# Mutating a nanobody against a tail fiber assembly protein

The target is a tail fiber assembly protein from bacteria, or possibly one domain of it. The binding site spans a helix, neighbouring strands and a loop near the N-terminus.

Target sequence: MKAYQFNEDTGLYEGEIFADSATLASVGGVTTVAPPEYGAGQVPVFDTTAQQWELLPVAIARQLLLGRRQ

Starting nanobody (VHH): QVQLQESGGGLVQPGGSLRLSCAASGFIVGDNPMSWVRQAPGEGREWVSSIIDGGDSTYYADSVKGRFTIARDNVKNTLYLLMDSLKSDDTAVYYCARTTLGSGGRIEFYWGQGTQVTVSS

Residues are numbered sequentially along each chain, without an antibody numbering scheme. Every structure and binding outcome here is computed, and none is measured.

At the start, binder P33, S50, I52, Y59 and T99 lie against the target's helix and the strand leading into it. Binder R106 and I107 hydrogen-bond to the loop, while I107 and F109 meet target V45. From the framework, W47 rests on target Q42 and P57, and R45 forms a salt bridge with target E54, which W111 also touches.

Each round mutates the running best, initially this starting nanobody, and only improvements carry forward.

## The rim of the interface

Round 1. Binder N32, in CDR1, has no lasting contact with the target. Does N32G make the nanobody bind better?

Prediction: No, binding stays about the same. Glycine makes no lasting contact either, so the asparagine side chain appears dispensable.

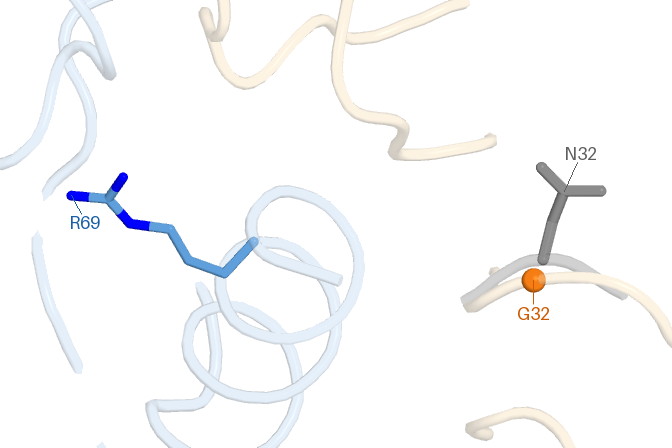
Binder N32G with target R69, showing the old side chain in gray, the new residue in orange and the target in blue. These views use one predicted model apiece and draw its polar contacts as dashes; some don't hold up in repeat predictions, and the text doesn't count them.

Round 2. Binder Y59, in CDR2, rests on target P57 and A59, while G105, in CDR3, grazes target D9, T10 and L65. Does Y59R/G105L push affinity up or down?

Prediction: Neither direction, it seems. The arginine only brushes target A59, and the leucine settles on target T10. Binder I52 gains target A59, binder T99 gains target I60, and binder I107 loses target A61. Gains and losses may cancel, but neither mutation is tested alone.

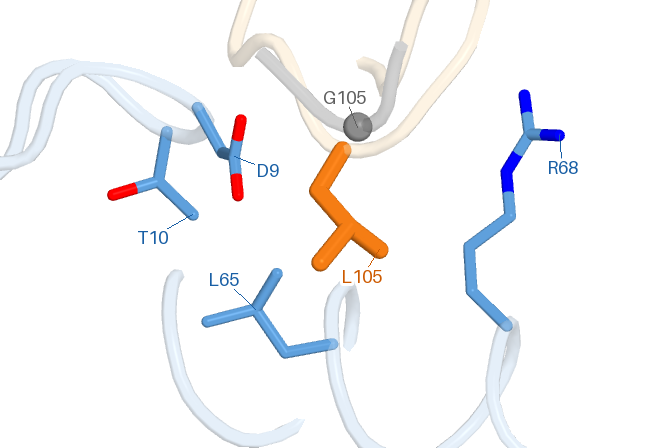
Binder G105L with target D9, T10, L65 and R68.

Round 3. Binder D31, in CDR1, holds no steady contact. True or false: D31S costs the nanobody some binding.

Prediction: False; binding is retained. Serine also stays off the target, suggesting that the negative charge here matters little.

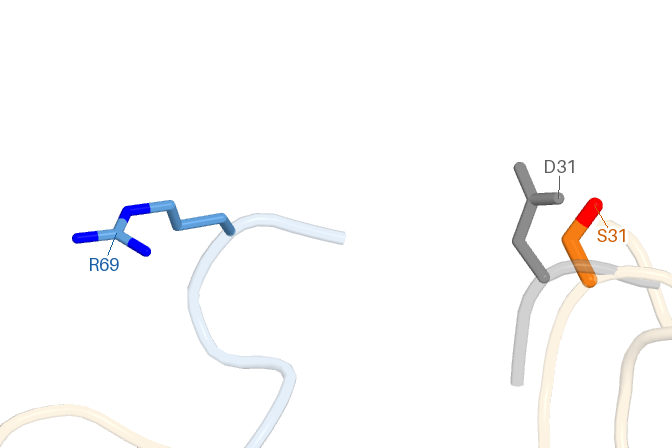
Binder D31S with target R69.

Round 4. Binder I52, in CDR2, leans on I60 of the target helix. Does I52F improve binding?

Prediction: No, binding is roughly unchanged. The ring reaches target I60 and Q63, and binder F109 picks up target D47 and L56. There seems to be room for a larger hydrophobic group, but no reward for it.

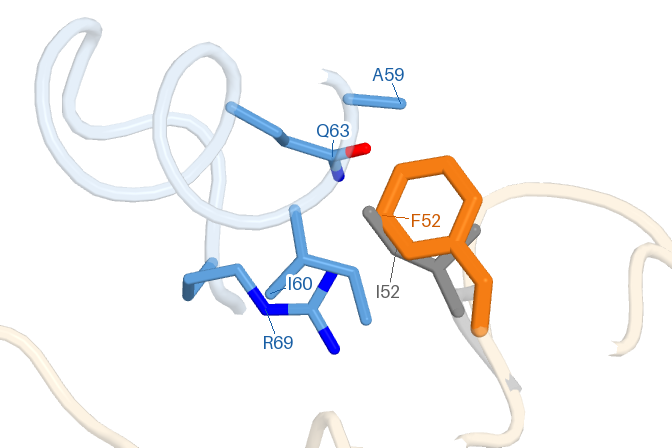
Binder I52F with target A59, I60, Q63 and R69.

Round 5. Binder R106, in CDR3, hydrogen-bonds to the backbone of target E8 and pairs backbone to backbone with target D9. Which way does R106K move affinity?

Prediction: Neither way appreciably. Lysine keeps the backbone bond and trades target E8 for a hydrogen bond to target T48. One long, positive side chain apparently substitutes for another.

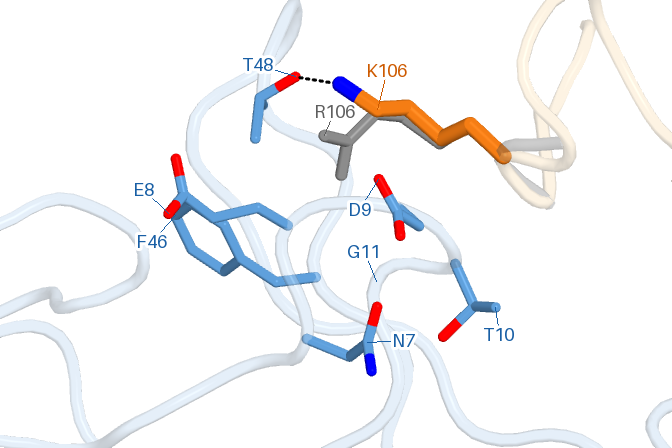
Binder R106K with target E8, D9, T10 and T48.

## The helix, the strands and their surroundings

Round 6. Binder P33, in CDR1, sits against target I60 and L64, and D53, in CDR2, just reaches target Q63. True or false: P33W/D53E weakens binding.

Prediction: True, and the loss is large. No reliable bound arrangement emerges, so there are no new contacts to read. Tryptophan may be too bulky beside the helix, though the glutamate could also contribute.

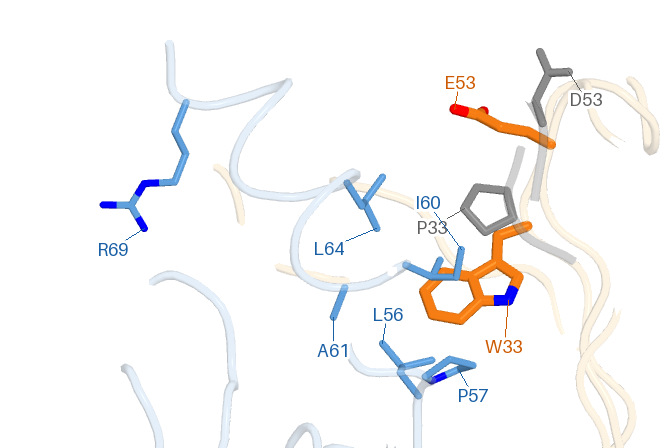
Binder P33W/D53E with target L56, P57, I60, A61 and L64.

Round 7. Binder P33 still lies on target I60 and L64 in the running best. Does P33A strengthen binding?

Prediction: No, it stays about level. Alanine only skims target I60, which binder Y59 now contacts. Proline's packing seems replaceable, perhaps because the tyrosine compensates.

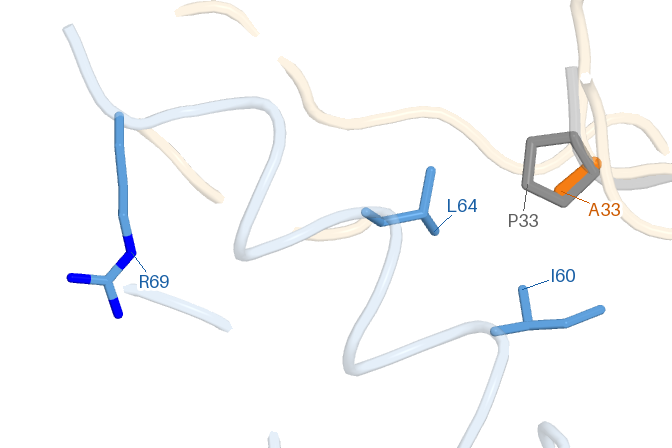
Binder P33A with target I60, L64 and R69.

Round 8. Binder F109, in CDR3, lies across target strand residues V45 and E54. Does F109Y raise or lower affinity?

Prediction: It lowers it sharply, and the complex can no longer be placed with confidence. Tyrosine adds only a hydroxyl, which may crowd this spot or be buried without a hydrogen-bond partner.

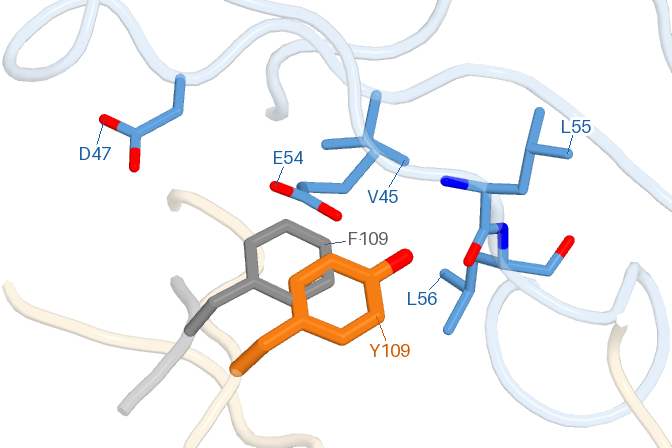
Binder F109Y with target V45, D47, E54 and L56.

Round 9. Binder D31 has no regular partner on the target. True or false: D31W sacrifices some binding.

Prediction: False; binding holds about steady. Even tryptophan finds no lasting contact. Together with the serine result, this suggests that position 31 lies outside the working interface.

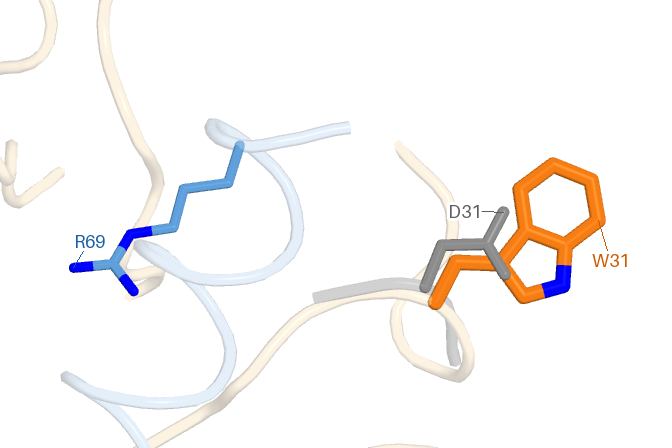
Binder D31W with target R69.

Round 10. Binder D53 makes only glancing contact with Q63 of the target helix. Does D53A make binding better?

Prediction: Yes, binding goes up, and D53A joins the running best. The alanine's backbone hydrogen-bonds to target Q63. Binder Y59 takes over target I60 from binder I52, and binder F109 takes over target L56 from binder I107. Removing a carboxylate, which is costly to strip of water, may let CDR2 settle against the helix.

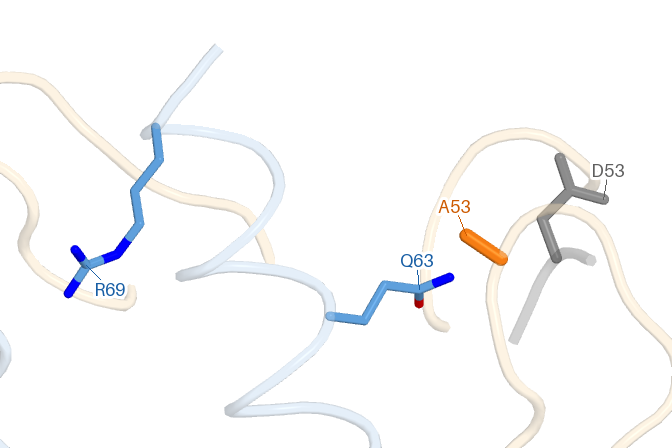
Binder D53A with target Q63 and R69.

## CDR3 and its neighbours

Round 11. Binder R106 bonds to the backbone of target E8 and D9, while F109 now covers target V45, E54 and L56. Does R106F/F109M send affinity up or down?

Prediction: Down, by a wide margin. The new ring lies along target E8 through G11 and T48, but methionine loses target V45. Binder R45 gains a hydrogen bond to target Q52, and binder I52 and L101 meet target I60 and L64, respectively. Losing the rigid ring at 109 plausibly outweighs these additions, although the pair leaves the cause unresolved.

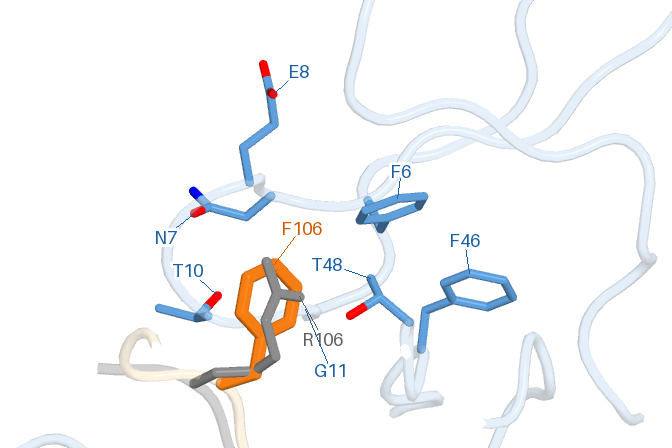
Binder R106F with target E8, T10, G11, F46 and T48.

Round 12. Binder P33 touches target I60 and L64. Binder I107, in CDR3, nestles among target L12, V45, A61 and L64 and shares a backbone hydrogen bond with target T10. True or false: P33R/I107W costs binding.

Prediction: True, binding falls steeply, leaving no trustworthy model of the complex. Tryptophan may overfill the hydrophobic pocket, and arginine may bring bulk and charge against a nonpolar surface. Either could be responsible.

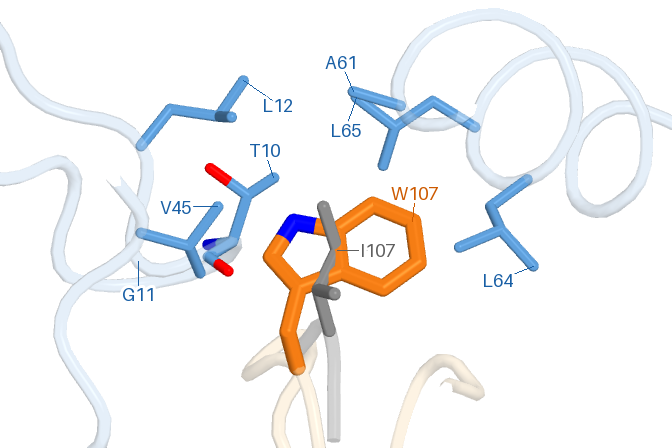
Binder I107W, overlaid on the earlier design's pose, with target T10, L12, V45, A61 and L64.

Round 13. Binder T99, near the start of CDR3, contacts target L56 and L64. Does T99I help the nanobody bind?

Prediction: Yes, binding improves, and T99I is carried forward with D53A. Isoleucine touches the same leucines. The likely benefit is a better chemical match, with hydrocarbon replacing a polar hydroxyl beside nonpolar side chains.

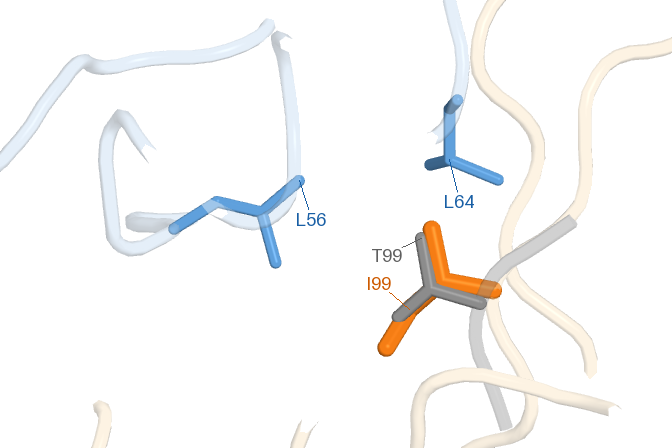
Binder T99I with target L56 and L64.

Round 14. Binder R106 retains its bonds to the backbone of target E8 and D9. In this newer background, does R106K move affinity up or down?

Prediction: Neither, it appears. Lysine keeps only the backbone pairing with target D9, so arginine's bond to target E8 probably adds little.

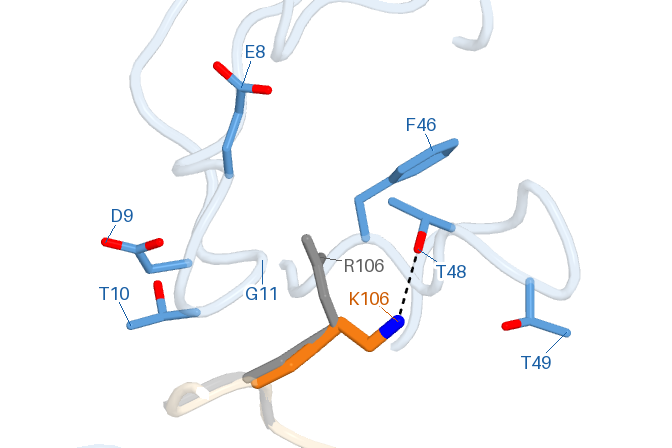
Binder R106K with target E8, D9, F46 and T48.

Round 15. Binder T100, in CDR3, lightly brushes target L64. True or false: T100K reduces binding.

Prediction: False; binding is much the same. Lysine's contact with target L64 is equally faint, and its charge can probably stay in water.

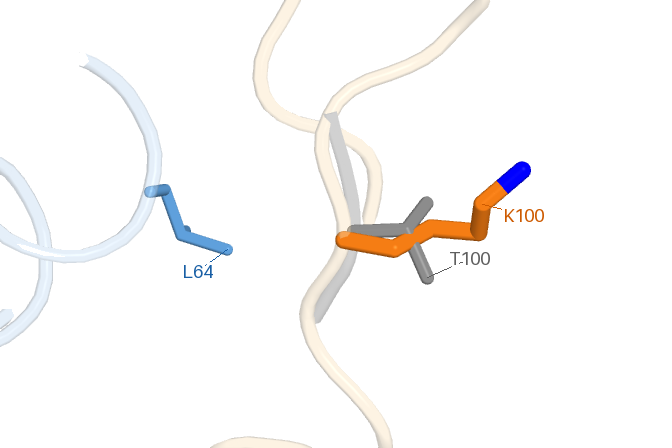
Binder T100K with target L64.

Round 16. Binder L101, in CDR3, rests on target helix residues L64 and L65. Does L101F give tighter binding?

Prediction: No, it binds worse. Phenylalanine keeps both leucines and adds target R68. Binder R106 gains target T10 and T48, but binder I107 loses target A61. The larger ring may shift CDR3 and loosen its fit in the pocket.

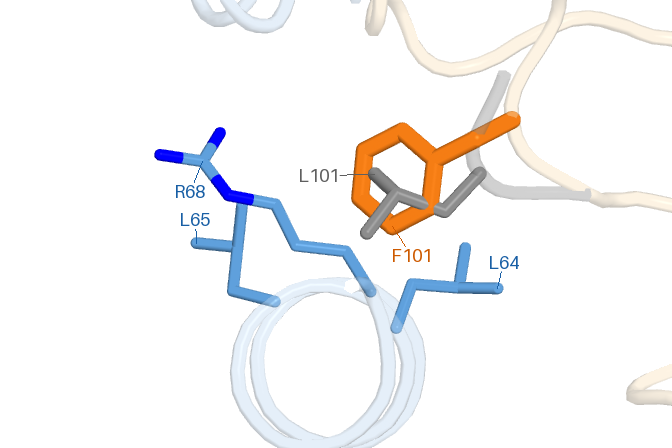
Binder L101F with target L64, L65 and R68.

Round 17. Binder S35, in CDR1, is just within reach of target L56. Does S35V push affinity higher or lower?

Prediction: Lower. Valine has no steady target contact, and so small a change in contacts does not explain the loss. Its branched side chain might disturb the nanobody's own packing.

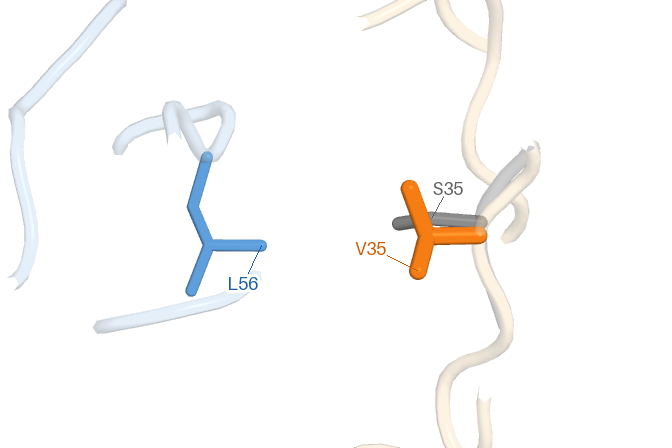
Binder S35V with target L56.

Round 18. Binder I99 lies against target L56 and L64. True or false: I99V gives up some binding.

Prediction: False; binding is essentially retained, and the running best keeps isoleucine. Valine contacts both leucines, though binder L101 loses target L65. Since valine is shaped like the original threonine, nonpolar character seems to matter more here than size.

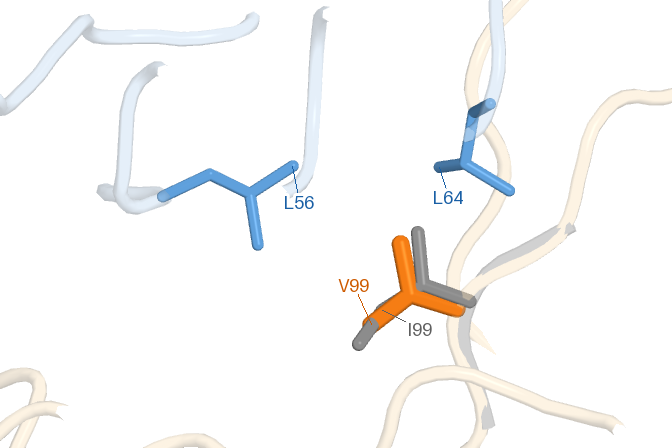
Binder I99V with target L56 and L64.

Round 19. Binder G102, in CDR3, has no lasting target contact, while R106 bonds to the backbone of target E8 and D9. Does G102S/R106Y make the nanobody bind better?

Prediction: Yes, binding rises, and both mutations enter the running best. Tyrosine lies along target E8, D9, T10 and G11, keeps the backbone pairing with D9, and hydrogen-bonds to the backbone of target F46. Serine makes no steady contact. Tyrosine's ring and hydroxyl offer the likelier explanation, but serine could help by restraining CDR3, and neither is tested alone.

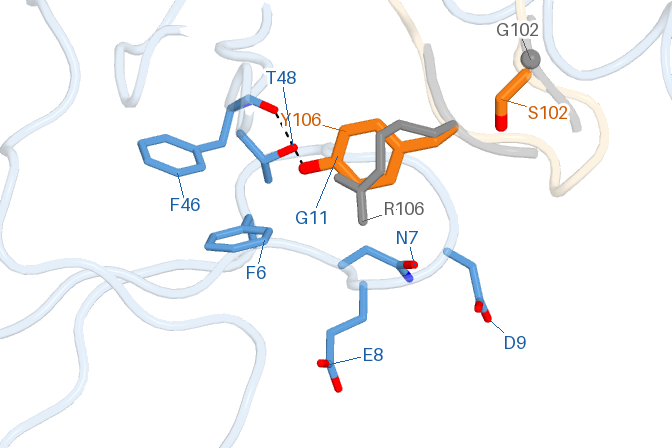
Binder G102S/R106Y with target E8, D9, G11, F46 and T48.

## The whole interface

The overall best design carries D53A/T99I/G102S/R106Y. It is predicted to bind far better than the start, with a confidently modelled interface.

Final sequence: QVQLQESGGGLVQPGGSLRLSCAASGFIVGDNPMSWVRQAPGEGREWVSSIIAGGDSTYYADSVKGRFTIARDNVKNTLYLLMDSLKSDDTAVYYCARITLSSGGYIEFYWGQGTQVTVSS

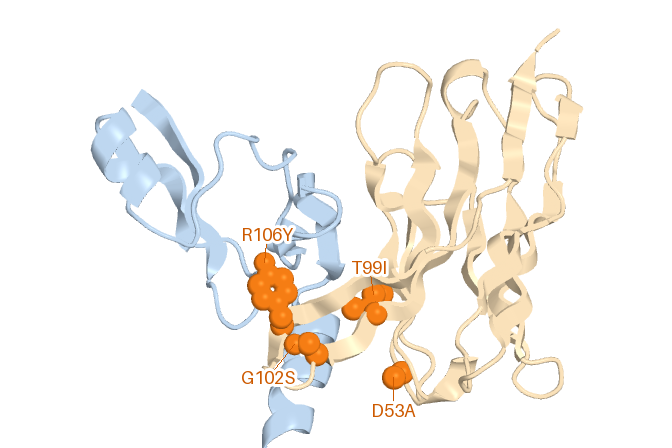
The final complex, with the target in pale blue, the binder in pale orange and the side chains of D53A/T99I/G102S/R106Y as orange spheres.

The predictions favor a closely fitted hydrophobic core, with binder positions 99, 101, 107 and 109 covering target L12, V45, L56, A61, L64 and L65. Isoleucine or valine suits 99, leucine suits 101 and phenylalanine suits 109, while every well-performing design keeps isoleucine at 107. Framework R45, W47 and W111 and CDR2's S50 maintain their contacts with the target strands, though no round tests them.

Around that core, the predictions favor alanine over aspartate at binder 53, whose backbone bonds to target Q63. Binder 106 and 107 pair with the backbone of the target loop. Arginine and lysine serve about equally at 106, and tyrosine, accompanied by S102, does better. Binder 31, 32, 52 and 100 tolerate the substitutions tried without benefit, as does 33 with alanine.

The predictions argue against F109Y, L101F and S35V. They also caution against bulky residues at 33 or 107 and methionine at 109, although that evidence comes only from paired mutations. On this target, they favor matching the shape and polarity of each spot over simply adding contacts.